# Designing a nanobody against a Parcubacteria acylphosphatase

The target is acylphosphatase from the Parcubacteria group.

Target sequence: MERMFFRVIGLVQGVFFRESARTVAKSLGITGFVRNDADGSVVITAEGNGEALQKLEEWCKKGTEWSRVDRVESRKDTATGEFTGFEIR

Starting nanobody, numbered sequentially along the chain: EVQLVESGGGLVQPGGSLRLSCTASGMIDGKNIMGWYRQAPGNQRELAATISRGGATKYADSVKGRFTISRDKNTVYLQMNSLKPEDTAVYYCHLAVLGEDGSIEEYWGQGTQVTVSS

Every structure here is computed, and every reported effect comes from a prediction about the interface rather than a measurement.

## Design 1: positions 31 and 97

The starting nanobody, our baseline, receives glutamate in place of Lys31 (CDR1) and isoleucine in place of Val97 (CDR3). Lys31 forms a salt bridge with target Glu19 but lies near the like-charged Arg18, while Val97 grazes target Phe16.

Put simply, the pair leaves predicted binding about as before, and the baseline stays. Glu31 hydrogen-bonds to the target backbone at Gly14 and Val15 and rests against Gly14 and Phe16, but now shares Glu19's charge, so gains and losses may cancel. Ile97 remains peripheral.

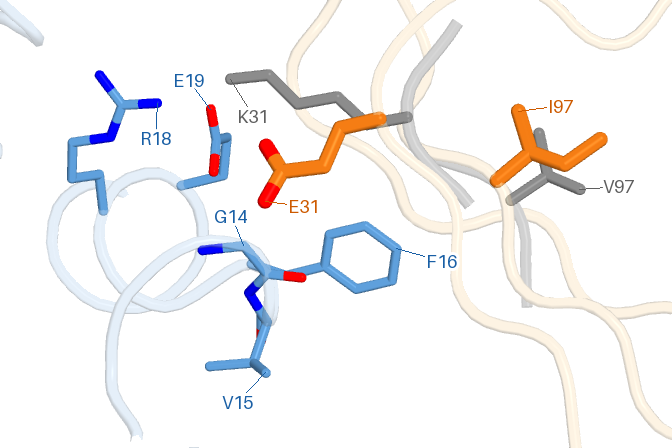
Glutamate replacing Lys31 and isoleucine replacing Val97, near target Phe16, Arg18 and Glu19, with old side chains gray, new ones orange and target residues blue. In every panel, a dashed line is a polar contact in that particular model; the text goes by what most predictions agree on, which may be fewer bonds.

## Design 2: positions 33 and 58

Here proline stands in place of Ile33 (CDR1) and arginine in place of Lys58 (CDR2). Ile33 nestles against target Val15, Phe16 and Trp66. Lys58 lies along target Leu11, Trp66 and Ser67, hydrogen-bonding to the backbone at Glu65 and Ser67.

Predicted binding trails the baseline by a wide margin, and both substitutions are dropped. No reliable bound arrangement emerges. Proline may distort the backbone, or arginine may fit poorly, but their effects cannot be separated.

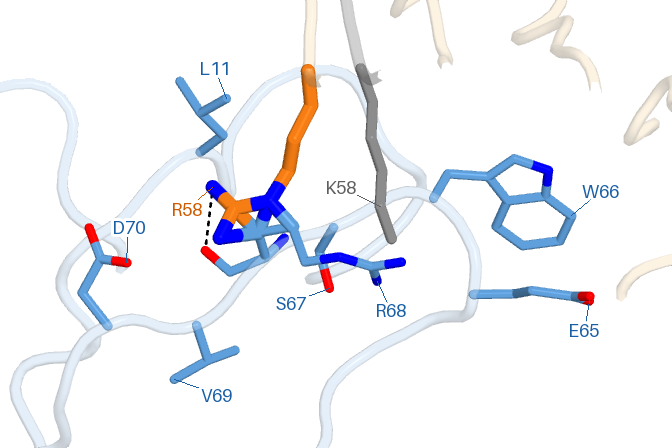
Arginine replacing Lys58, with target Leu11, Glu65, Trp66 and Ser67.

## Design 3: position 98

Next comes valine in place of Leu98, a CDR3 residue touching target Phe16 and Glu19.

The change seems to hurt predicted binding and is discarded. Valine reaches both partners, though binder Lys58 loses its packing against target Ser67. The shorter side chain probably fills this space less well.

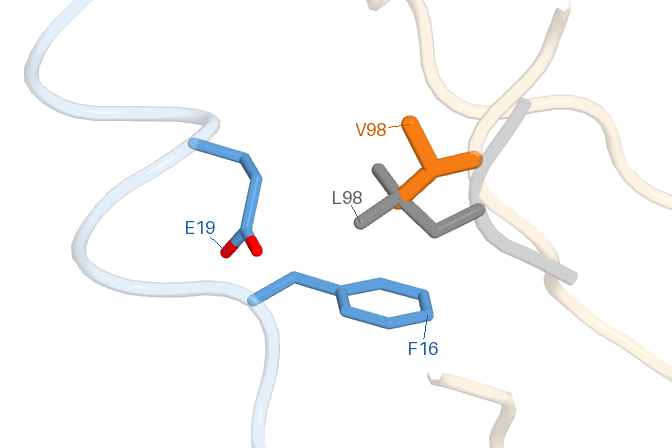
Valine replacing Leu98, beside target Phe16 and Glu19.

## Design 4: position 32

This design has aspartate in place of Asn32, a CDR1 residue that only brushes target Phe16.

It is predicted to engage the target about as tightly as the baseline, which stands. Aspartate is equally peripheral, so its charge presumably matters little.

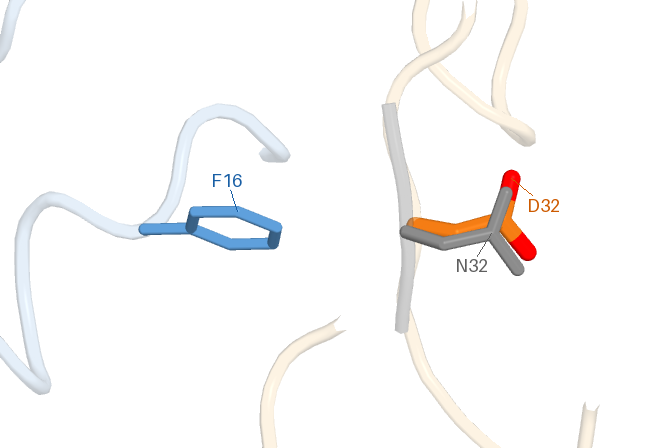
Aspartate replacing Asn32, near target Phe16.

## Design 5: positions 50 and 104

We now examine isoleucine in place of Thr50 (CDR2) and proline in place of Ile104 (CDR3). Both original residues contact target Trp66, and Ile104 also meets Phe16.

The computed verdict is a loss in affinity, so neither is kept. Both positions retain their partners, while target Trp66 gains contact with binder Glu106 and loses it with Lys58. Proline's rigidity or isoleucine's bulk could be responsible; the contacts do not settle it.

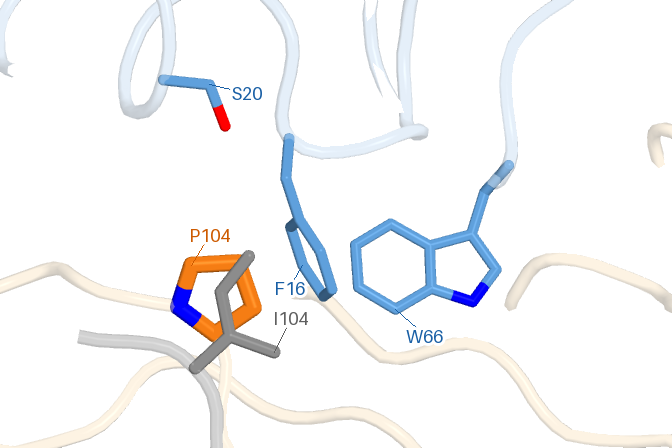
Proline replacing Ile104, with target Phe16, Ser20 and Trp66.

## Design 6: position 32

The substitution is serine in place of Asn32, at the fringe of target Phe16.

In short, the binder is expected to stick much as before, and Asn32 stays. Serine also skims Phe16, suggesting that this position contributes little.

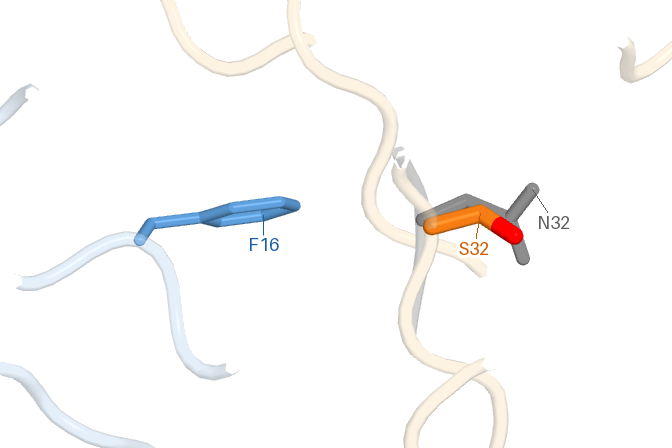
Serine replacing Asn32, near target Phe16.

## Design 7: position 33

Consider valine in place of Ile33, which sits against target Val15, Phe16 and Trp66.

Predicted binding surpasses the baseline, and this design takes over that role. Valine keeps all three partners, and binder Lys31 gains contact with target Gly14. Removing one carbon may let CDR1 settle closer while preserving the hydrophobic fit.

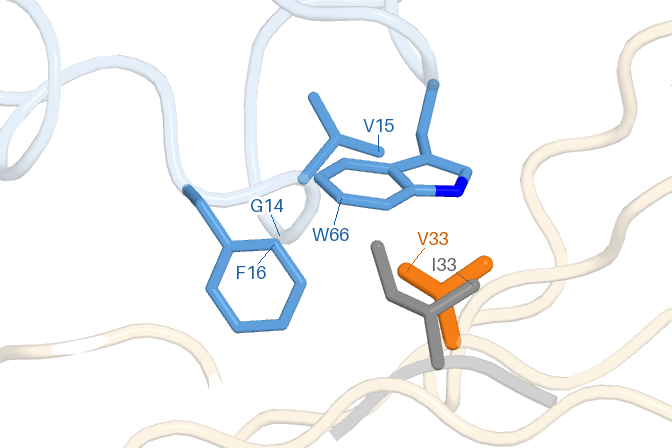
Valine replacing Ile33, among target Gly14, Val15, Phe16 and Trp66.

## Design 8: positions 31 and 106

Two charges are reversed, with glutamate in place of Lys31 and lysine in place of Glu106 (CDR3). Lys31 touches target Gly14 and Phe16 and pairs with Glu19, close to Arg18. Glu106 lies near another acid, target Glu65.

The change seems to help predicted binding, and both substitutions join the baseline. Lys106 forms a salt bridge with Glu65 and leans on target Trp66. Glu31 hydrogen-bonds to the target backbone at Val15 and Phe16, though it sits near Glu19. Binder His94 gains a hydrogen bond to Trp66, while framework Tyr37 loses its packing against Glu65. Turning repulsion into attraction at Glu65 is a plausible explanation, but neither substitution is tested alone.

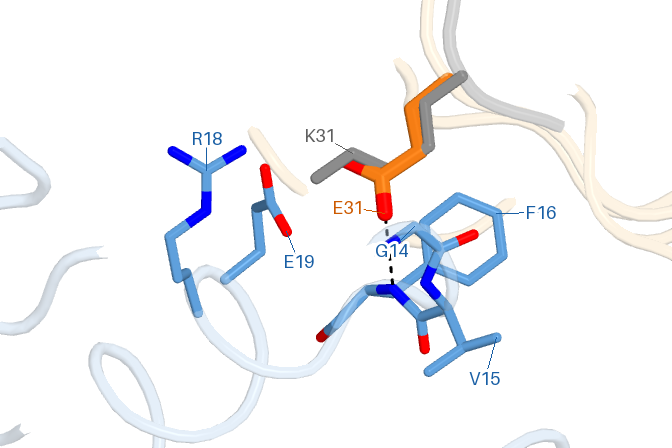
Glutamate replacing Lys31, with target Gly14, Val15, Phe16, Arg18 and Glu19.

## Design 9: position 31

Now threonine appears in place of Glu31, which touches target Gly14 and Phe16 and hydrogen-bonds to the nearby backbone.

This binder is modelled as holding about as tightly as the baseline, so Glu31 remains. Threonine keeps the packing but sheds both the hydrogen bonds and the repulsion from target Glu19, perhaps an even trade.

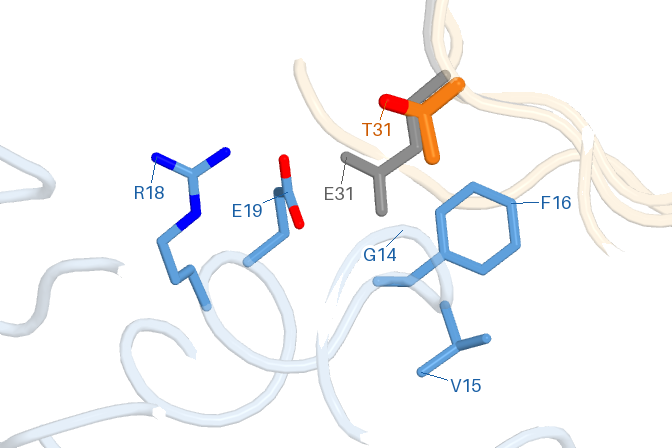
Threonine replacing Glu31, with target Gly14, Val15, Phe16, Arg18 and Glu19.

## Design 10: position 97

This design carries threonine in place of Val97, which makes only glancing contact with target Phe16.

The prediction is essentially no change in affinity, and Val97 stays. Threonine is similarly shaped and just as marginal, which probably explains the tolerance. Binder Glu31 exchanges its backbone hydrogen bonds and Phe16 contact for a salt bridge with target Arg18, and Lys58 gains packing against target Glu65.

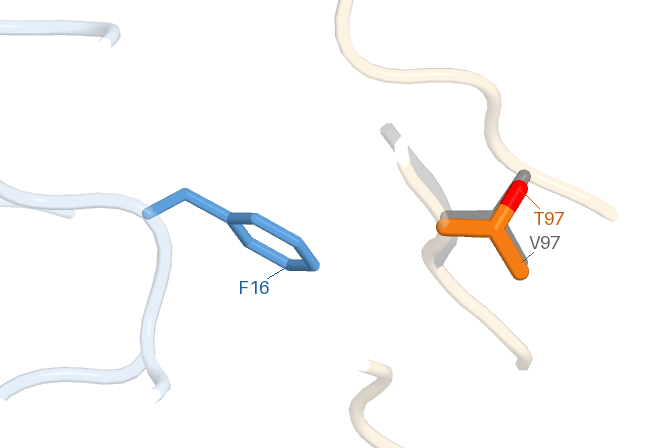
Threonine replacing Val97, near target Phe16.

## Design 11: position 52

We turn to threonine in place of Ser52, a CDR2 residue lightly touching target Gly14 and Val15.

Put simply, it makes the binder stick more tightly in the prediction, and it enters the baseline. Threonine's light contacts extend to target Leu11 and Gln13. Binder Glu31 gains a salt bridge with target Arg18, while Thr50 and Lys58 lose contact with target Trp66. The added methyl group may improve the fit along this target loop, though such faint contacts explain little.

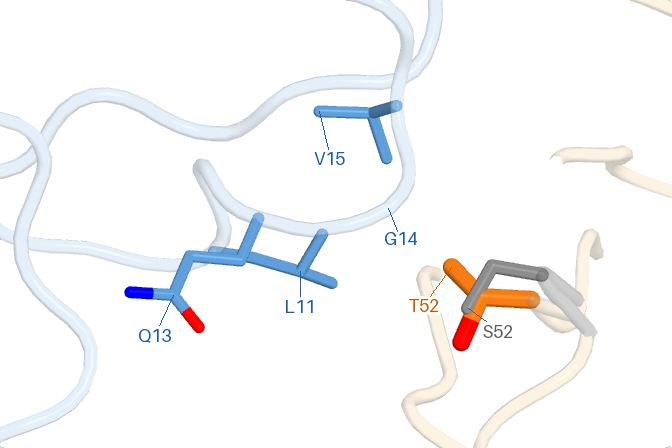
Threonine replacing Ser52, beside target Leu11, Gln13, Gly14 and Val15.

## Design 12: position 54

Here glutamate stands in place of Gly54, a CDR2 residue without consistent target contact.

Predicted binding resembles the baseline, which is retained. Glutamate just reaches target Gly14, and binder Lys58 regains contact with target Trp66. The new side chain probably lies too far out to matter.

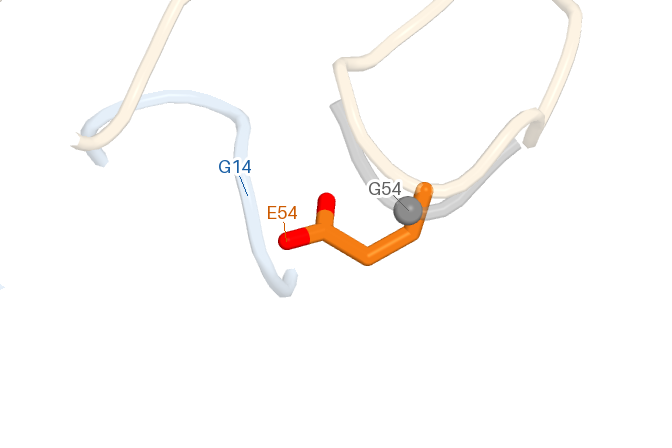
Glutamate replacing Gly54, near target Gly14.

## Design 13: positions 31 and 97

Isoleucine goes in place of both Glu31 and Val97. Glu31 has packing, backbone hydrogen bonds and a salt bridge with target Arg18, whereas Val97 skirts target Phe16.

The change seems to do little to predicted binding and is not kept. Ile31 loses the polar interactions, including repulsion from target Glu19, but still covers Gly14 and Phe16. Ile97 stays marginal. Position 31 apparently accepts very different chemistries.

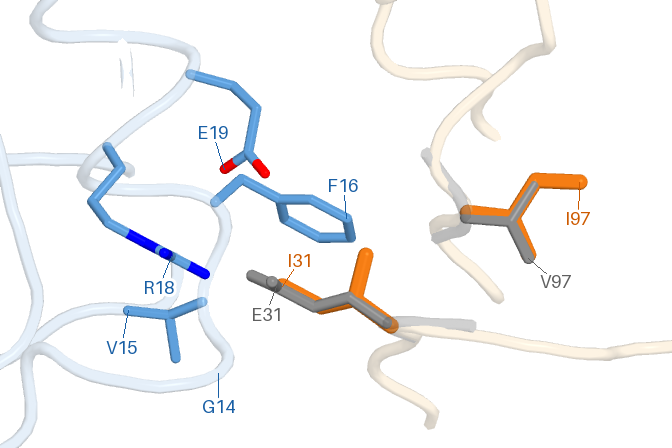
Isoleucine replacing both Glu31 and Val97, with target Gly14, Val15, Phe16, Arg18 and Glu19.

## Design 14: positions 32 and 98

This design combines valine in place of Asn32 with histidine in place of Leu98. Asn32 brushes target Gly14 and Phe16, and Leu98 rests on Phe16 and Glu19.

It is predicted to engage the target less tightly than the baseline, and both are dropped. Val32 remains peripheral. His98 keeps leucine's partners and adds a hydrogen bond to Glu19, while binder Glu31 loses one to target Val15. Leucine may suit Phe16 better than a polar ring does, although valine could also contribute to the loss.

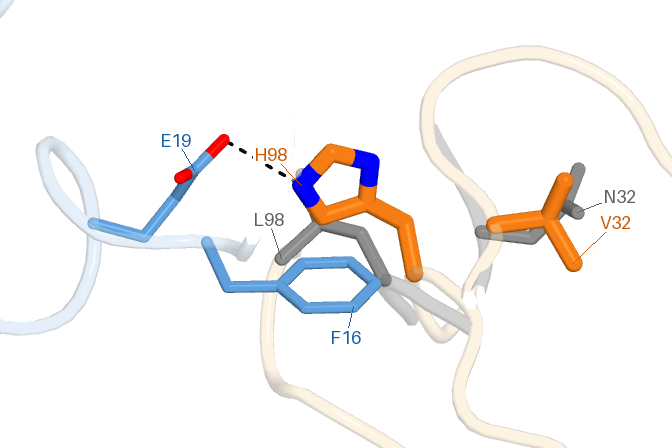
Histidine replacing Leu98 and valine replacing Asn32, with target Phe16 and Glu19.

## Design 15: positions 52 and 94

Next are asparagine in place of Thr52 and tyrosine in place of His94 (CDR3). Thr52 skims target Leu11 and Gln13 through Val15; His94 both touches and hydrogen-bonds to target Trp66.

The computed result is a loss in affinity, leaving the baseline unchanged. Asn52 hydrogen-bonds to the target's Gln13 backbone and meets Gly14, while Tyr94 preserves both interactions with Trp66. The contacts do not explain the decline, and an extra hydrogen bond evidently guarantees no gain.

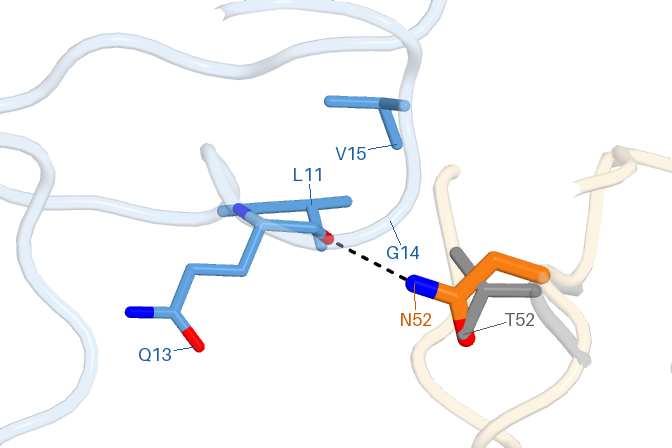
Asparagine replacing Thr52, beside target Leu11, Gln13, Gly14 and Val15.

## Design 16: positions 53 and 56

In CDR2, methionine goes in place of Arg53 and glycine in place of Ala56. Arg53 has no lasting target contact, while Ala56 sits against target Leu11.

Simply put, expected binding is about the same, and the baseline holds. Met53 finds no partner, and Gly56 only grazes Leu11. Binder Glu31 loses its backbone hydrogen bonds and salt bridge, again suggesting that these are dispensable.

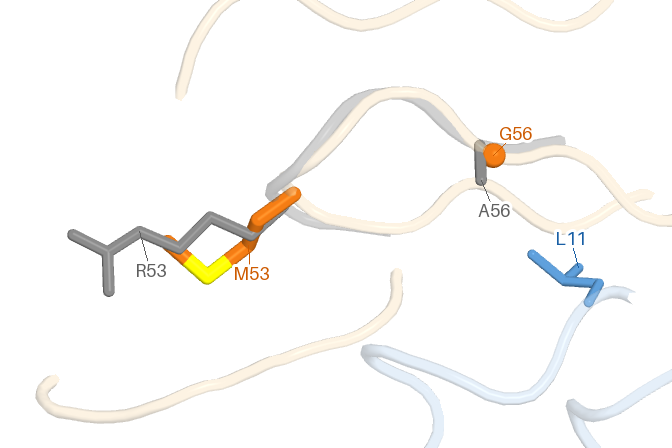
Glycine replacing Ala56 and methionine replacing Arg53, with target Leu11.

## Design 17: position 104

This design has aspartate in place of Ile104, which contacts the rings of target Phe16 and Trp66.

Predicted binding falls far behind the baseline, so Ile104 stays. Aspartate still touches Trp66 but loses Phe16. Placing a charge against this aromatic surface probably costs both hydrophobic contact and favorable hydration.

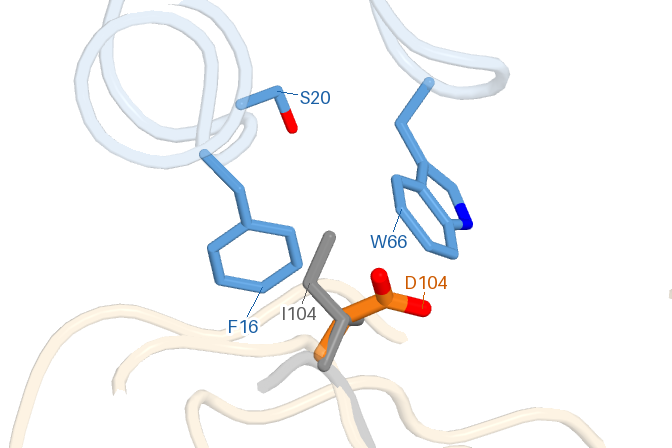
Aspartate replacing Ile104, with target Phe16, Ser20 and Trp66.

## What the predictions favor

The best overall is design 11, carrying Glu31, Val33, Thr52 and Lys106. It is predicted to bind far better than the starting nanobody, with a confidently modelled interface.

Final sequence: EVQLVESGGGLVQPGGSLRLSCTASGMIDGENVMGWYRQAPGNQRELAATITRGGATKYADSVKGRFTISRDKNTVYLQMNSLKPEDTAVYYCHLAVLGEDGSIEKYWGQGTQVTVSS

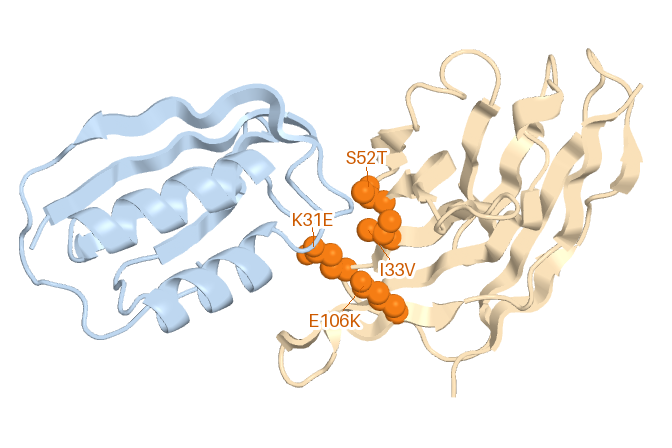
The final complex, with the target pale blue, the binder pale orange and side chains that differ from the start as orange spheres.

The predictions favor hydrophobic side chains around target Phe16 and Trp66, supplied by binder Val33, Ala96, Leu98 and Ile104. Size matters: valine beats isoleucine at 33, while leucine beats valine at 98. Threonine is preferred to serine at 52, along the target's Leu11 to Val15 stretch.

Polar contacts surround this core. Binder His94 hydrogen-bonds to target Trp66, Tyr37 to Glu65, and Lys58 to the backbone of Glu65 and Ser67. A positive charge at 106 appears to suit target Glu65, although it arrives together with Glu31. Binder positions 31, 32, 53, 54, 56 and 97 look comparatively tolerant.

The predictions argue most clearly against an acid at 104 and against shortening Leu98. Proline at 33 or 104 also warrants caution, though each is tried only in a pair, as does giving up hydrophobic fit for an extra hydrogen bond.